Interviewer: How does a small protein grip a helical surface where leucines, methionines and aromatic rings lie among positively charged side chains? That is the problem on the flagellar protein FliT from Enterobacteriaceae.

The target sequence is: METEVLRSQILELLAAMNKALDEQRWRKLPALHQRLMVVFEQYRAQETSETMLCELKETLRNGFQQIIECRQHRLEVLQSLMENHREKKEGMLAYSMVSLVSEHR

The starting minibinder, 73 residues long, is: SEEEKKYVKEYKKLLLLKKKMEKSGFPQEDVEFVDSLPIAVASIGLAFNNPEKFKEELKKAEKEVDEEIKKEQ

Here is the predicted structure of the unmutated complex.
Amino acid sequence: METEVLRSQILELLAAMNKALDEQRWRKLPALHQRLMVVFEQYRAQETSETMLCELKETLRNGFQQIIECRQHRLEVLQSLMENHREKKEGMLAYSMVSLVSEHR
Amino acid sequence: SEEEKKYVKEYKKLLLLKKKMEKSGFPQEDVEFVDSLPIAVASIGLAFNNPEKFKEELKKAEKEVDEEIKKEQ
């Protein structure tokens, strides 16, 4: 019974982290992560079923993998922009591509 | 494992990107977006057989990031 409550809390924390990310409430994540780690250690210390433990671990793995993968495109765009911005800054070139970017859109 | 190495690499990539974006004056929203994802990568470590080893690898990645940023100055 207590392990079932802890498991539910862990799943709620994963959902809360997903919600915070979707709502762009970045400041909530450190506290949610810290609480997740504490509750998971309590769960792992009490859970006697390896099957239940492995199922929860896999749920967490898939949940955080999806969080990262769903945001991979935006990361790639930002990385490309960073590399392009760095090249312009190093070249000390005043970039007049503002009009070209506007037409590209 | 290969999975663990993948996520250590992703963690390092995200930290480098965040720090470079901050130094280049990128919009706060974009910096905060990138800054939010290392926590998700670190959380995957709960699913690994040796979470403490994974945590140590992330700390090593943090040090490498600091050295790389210092080298570019």

Designer: Its first two helices supply most of the interface. All structures and changes in binding here are computed, and none is measured. Each candidate is compared with the reference, the best design so far.

Interviewer: What does E10L do in the binder's first helix?

Designer: Predicted affinity rises, making this the reference. The glutamate only grazes target Q72 and L75, while leucine grazes target I68. The benefit may come from removing a charge beside nonpolar surface.

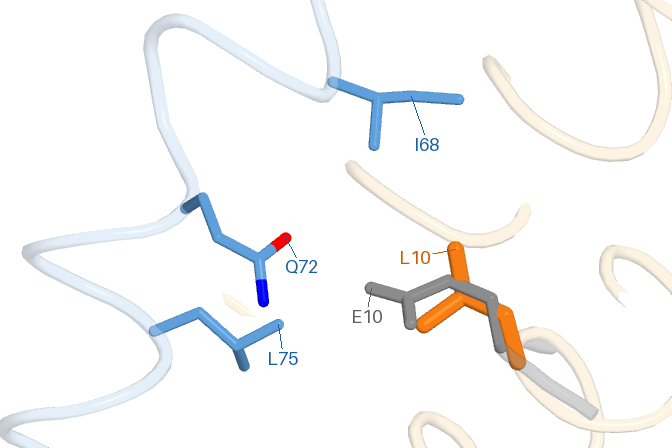
E10L near target I68, Q72 and L75, with the old side chain gray, the new one orange and target residues blue. The close-ups each come from a single predicted structure, whose polar contacts are dashed; a bond that most other predictions lack is treated as absent in the text.

Interviewer: And L10F+A47Q+E52M, one replacement in each helix?

Designer: It is predicted to diminish binding. Phenylalanine reaches target I68 and L75, but glutamine keeps only R61 of alanine's target partners, K57 and R61. Position 52 makes no lasting contact either way. Crowding at 47 could outweigh the ring's added contact.

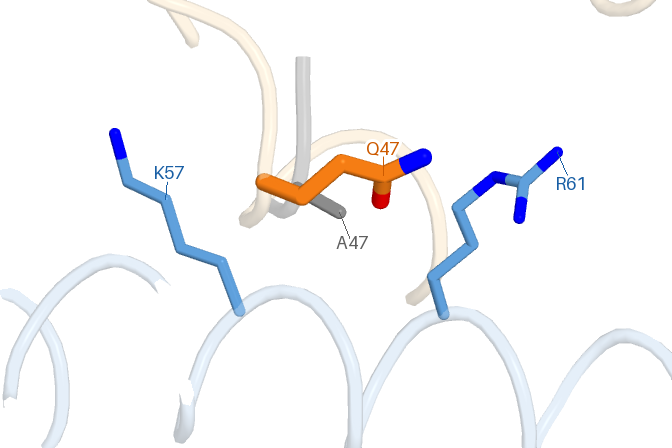
A47Q beside target K57 and R61.

Interviewer: What about S43H, in the second helix?

Designer: Predicted affinity falls. Like serine, histidine hydrogen-bonds to target H33 and touches F64. It also reaches target M17 and L36, but binder L46 loses target L36 and L60, suggesting that the ring disturbs neighboring packing.

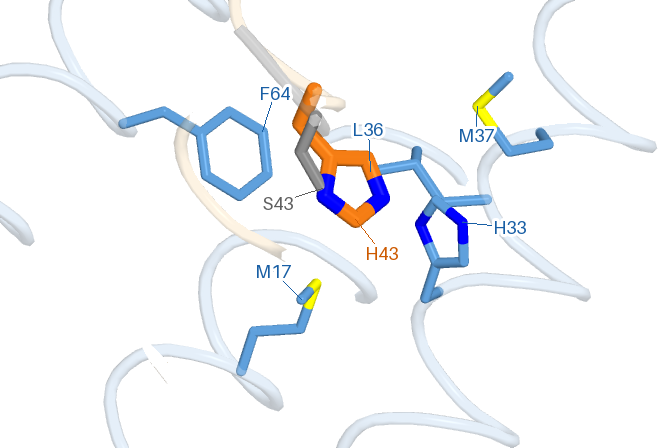
S43H among target M17, H33, L36, M37 and F64.

Interviewer: How does S36D+L46T+A47P fare, along the same helix?

Designer: It is predicted to be severely damaging. Aspartate trades serine's contact with target W26 for L29 and a salt bridge to R71. However, the binder shifts, and positions 46 and 47 disengage. A shorter, polar side chain next to a helix-breaking proline plausibly loosens that end.

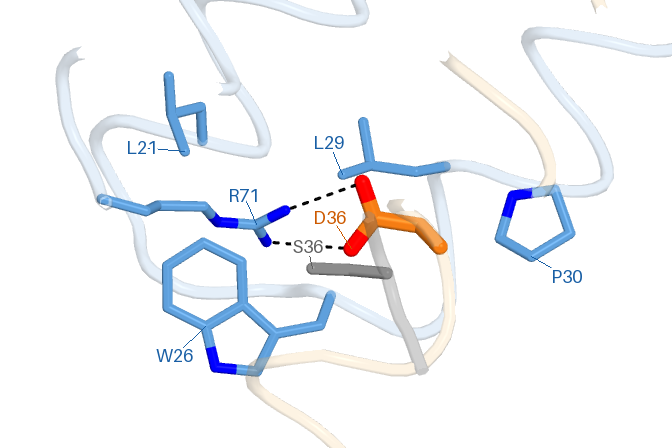
S36D with target L21, W26, L29, P30 and R71.

Interviewer: What happens with E32F+F33P+I39Q+N49V?

Designer: Predicted affinity falls steeply, and no reliable bound arrangement emerges. In the reference, binder E32 pairs with target R27, F33 lies against target W26, R71, R74 and L78, and I39 covers target L29, P30 and H33. Loop position 49 is peripheral. Exchanging a central ring for proline is one likely cause.

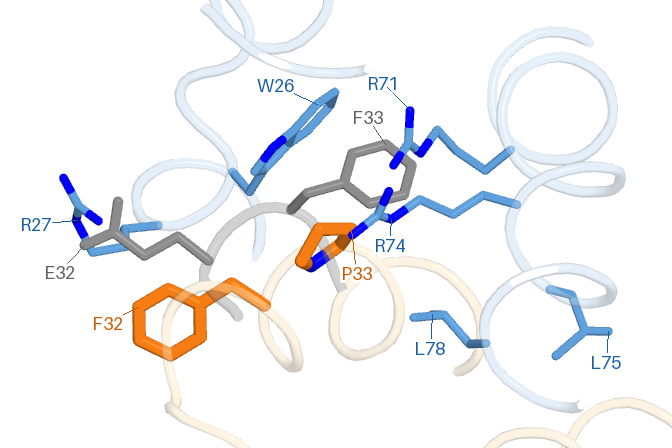
F33P+E32F with target W26, R27, R71, R74, L75 and L78.

Interviewer: And D30V+I44T+F48D?

Designer: This is predicted to diminish binding greatly, leaving the binder's placement uncertain. It removes D30's salt bridge to target R74, puts a polar group where I44 meets target R61, F64 and Q65, and charges a loop position at the rim. Their separate costs are unknown.

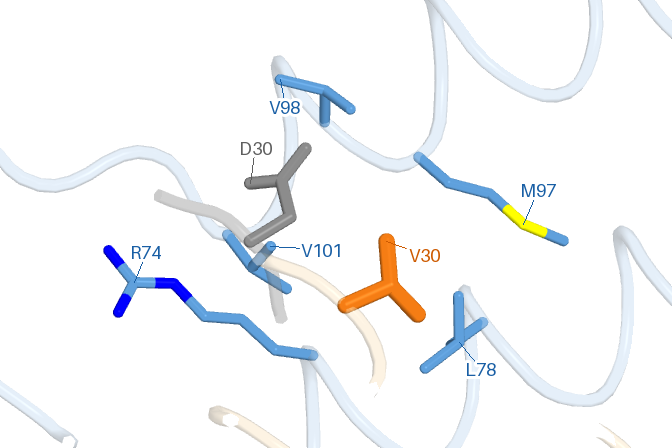
D30V with target R74, L78, M97, V98 and V101.

Interviewer: What comes of Y7L+E32N+E52Q?

Designer: It is predicted to be tolerated, with no clear gain, so the reference stays. Position 7 loses its hydrogen bond to target Q65, and 32 loses its salt bridge to target R27 while still touching W26. Position 52 remains uninvolved. Neither polar link appears essential.

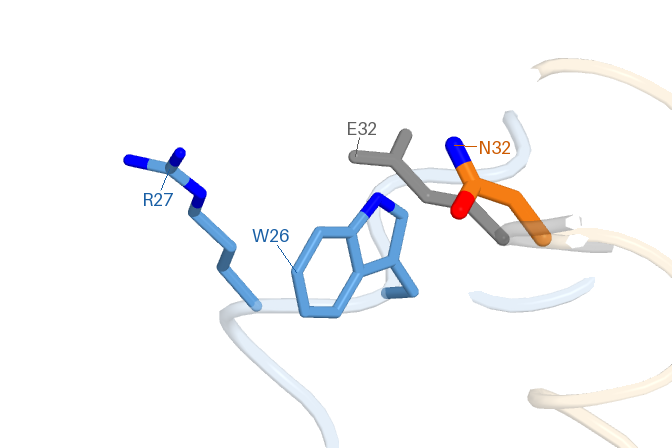
E32N beside target W26 and R27.

Interviewer: How about L10V+F26D+E29S+I44F?

Designer: Predicted affinity falls sharply, with no dependable model of the complex. Binder positions 10 and 29 have only glancing contacts in the reference. Likelier causes are a charge replacing loop residue F26 against target L81 and M82, or extra bulk beside target F64.

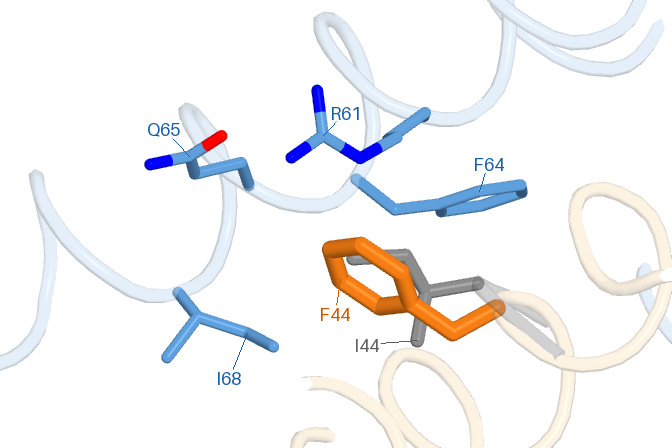
I44F with target R61, F64, Q65 and I68.

Interviewer: And S24K+F26N+F33Y?

Designer: The combination is predicted to be highly damaging. Lysine retains serine's contact with target M82, and tyrosine keeps most of the ring's partners while hydrogen-bonding to the backbone of target R71. Asparagine, though, lets go of target L81 and M82, again suggesting that position 26 needs a hydrophobic group.

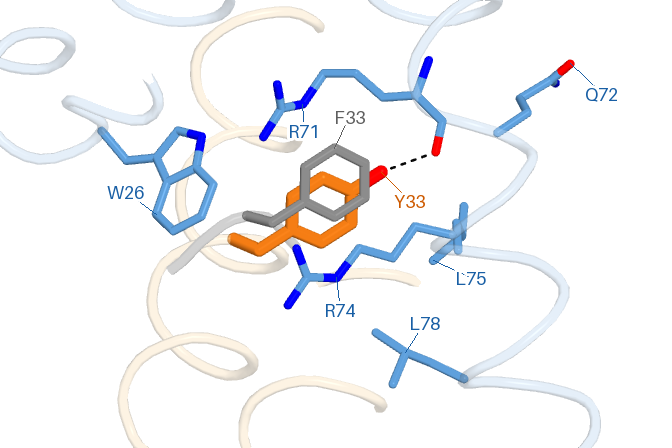
F33Y among target W26, R71, Q72, R74, L75 and L78.

Interviewer: What does K20E do in the first helix?

Designer: Predicted affinity is essentially unchanged, and the reference stands. Both side chains touch target M82, and glutamate turns a like-charge encounter with target R86 into a salt bridge. Competition from water may explain why that earns so little.

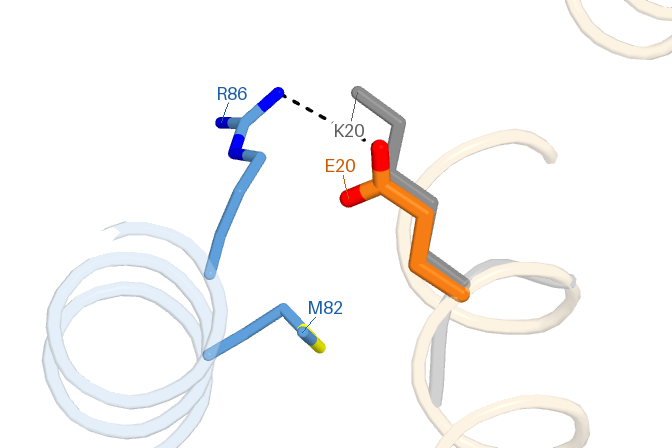
K20E beside target M82 and R86.

Interviewer: What about K20R+E29I+I39Y?

Designer: It is predicted to boost binding and becomes the reference. The contacts don't explain why. Arginine still touches target M82 near the positive R86, position 29 still skims target Q24, W26 and R74, and tyrosine covers target L29, P30 and H33 as isoleucine does.

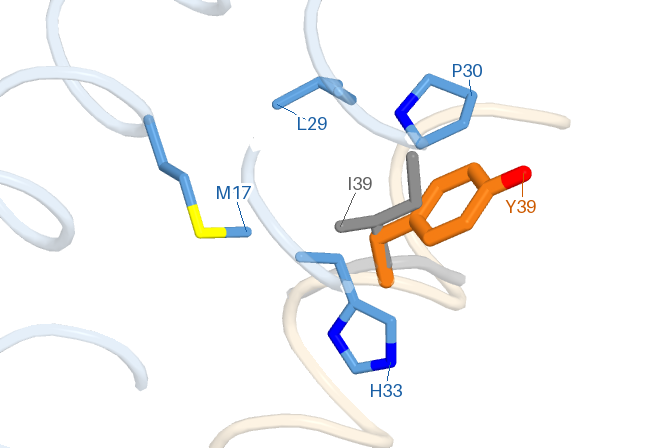
I39Y with target M17, L29, P30 and H33.

Interviewer: And D35N+P38K+Y39I+E52R?

Designer: Predicted affinity rises, so this candidate is carried forward. Isoleucine returns to the same patch, asparagine newly brushes target P30, and positions 38 and 52 stay out of contact. Elsewhere, binder Y7 regains its hydrogen bond to target Q65, while D30 loses its bridge to target R74. Removing proline may steady the second helix, but no candidate isolates that.

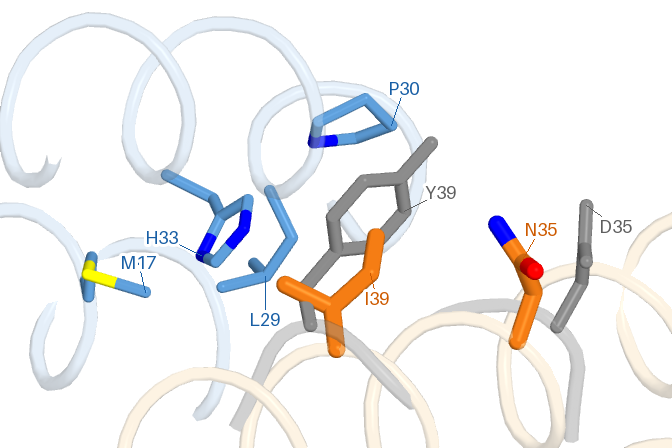
Y39I+D35N with target M17, L29, P30 and H33.

Interviewer: How does K13Q+I29M+I39G+V41I compare?

Designer: It is predicted to be damaging. Glycine gives up target L29 and P30 and scarcely reaches H33, while position 41 loosens against target I68. Positions 13 and 29 are marginal before and after. Glycine's lost packing and greater flexibility probably contribute.

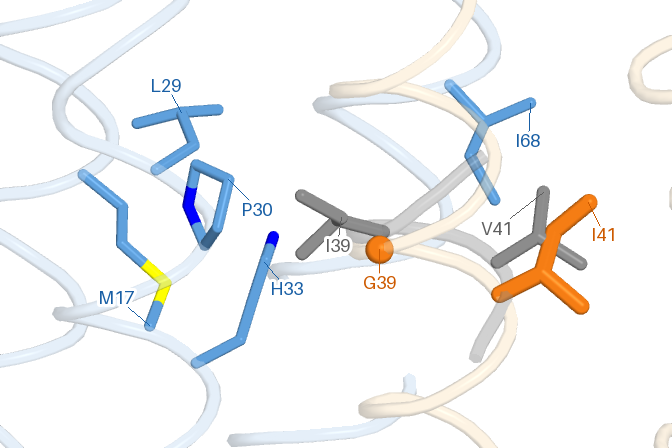
I39G+V41I with target M17, L29, P30, H33 and I68.

Interviewer: What about A47D alone?

Designer: Predicted affinity falls a long way. Alanine fits against target K57 and R61, whereas aspartate forms salt bridges with target R44 and K57 in a different binding arrangement. The original fit apparently cannot accommodate it, despite the positive surroundings.

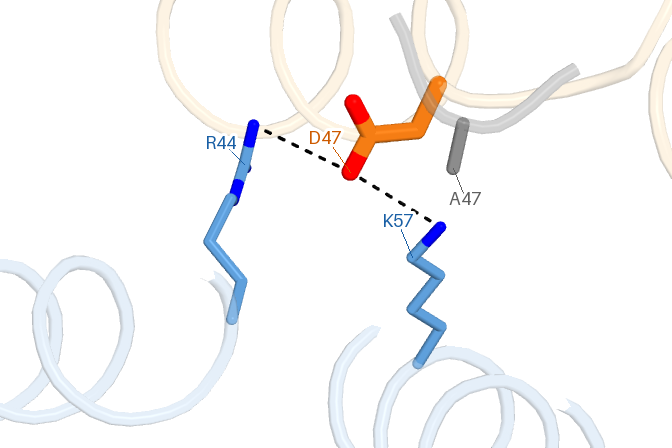
A47D near target R44 and K57, with the old binder laid onto the new pose.

Interviewer: And L46I, next door?

Designer: That is predicted to be tolerated, without displacing the reference. Both isomers contact target L36, M37, F40 and L60, so hydrophobic bulk seems to matter more here than branching.

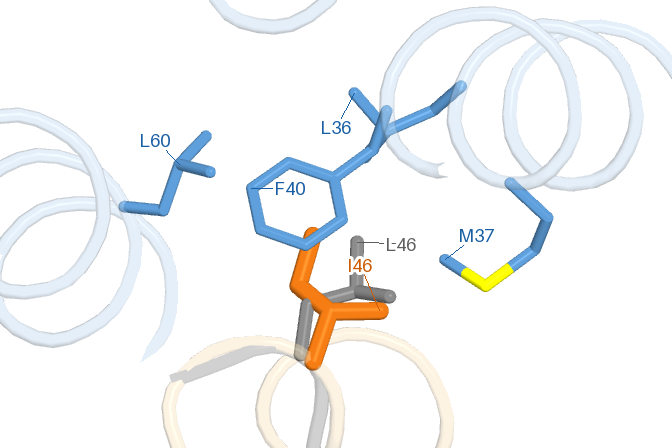
L46I among target L36, M37, F40 and L60.

Interviewer: What follows from S24F+I39L+S43Q?

Designer: It is predicted to diminish binding substantially. Phenylalanine extends beyond target M82 to L75, Q79 and M92, but the binder shifts. Position 39 detaches, and glutamine touches target M37 instead of hydrogen-bonding to H33. Gains at one end seem to come at the expense of the second helix.

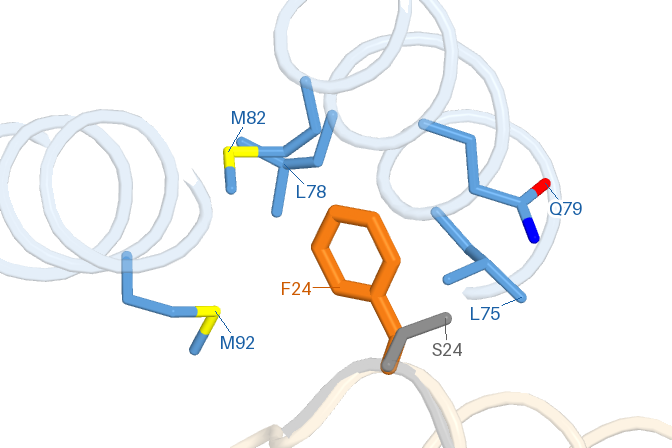
S24F near target L75, L78, Q79, M82 and M92, with the old binder laid onto the new pose.

Interviewer: Which design is best overall?

Designer: The one carrying E10L+K20R+E29I+D35N+P38K+E52R, with isoleucine restored at 39. Its predicted affinity is far above that of the start, and its interface is modelled with confidence.

Its sequence is: SEEEKKYVKLYKKLLLLKKRMEKSGFPQIDVEFVNSLKIAVASIGLAFNNPRKFKEELKKAEKEVDEEIKKEQ

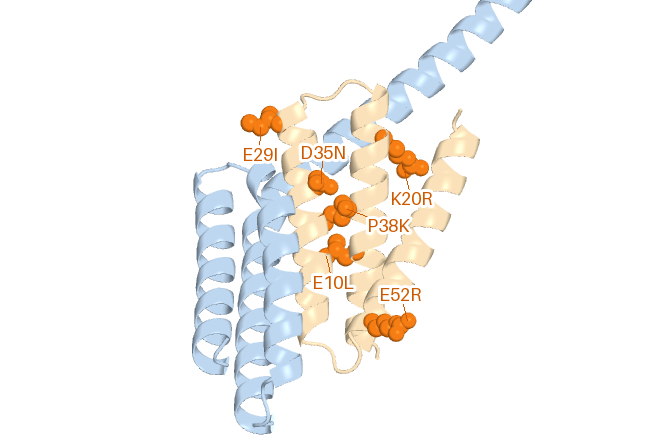
The final complex, with the target pale blue, the binder pale orange and side chains that differ from the start as orange spheres.

Interviewer: So what does FliT want from a binder?

Designer: The predictions favor an extended, mostly hydrophobic face. That means the F26 ring against target L81 and M82, and the F33 ring between target W26 and L78. It also means isoleucine or tyrosine at 39 over target L29, P30 and H33, isoleucine at 44 against target F64, and leucine or isoleucine at 46 by target L36 and F40. Much of this rests on combined replacements, although leucine beats glutamate at 10 on its own.

They also favor keeping binder S43 and A47 small. They argue against proline in the second helix, glycine at 39 and small polar or charged groups at the hydrophobic anchors. An added salt bridge is no assurance of better predicted binding, especially when the surrounding fit is lost.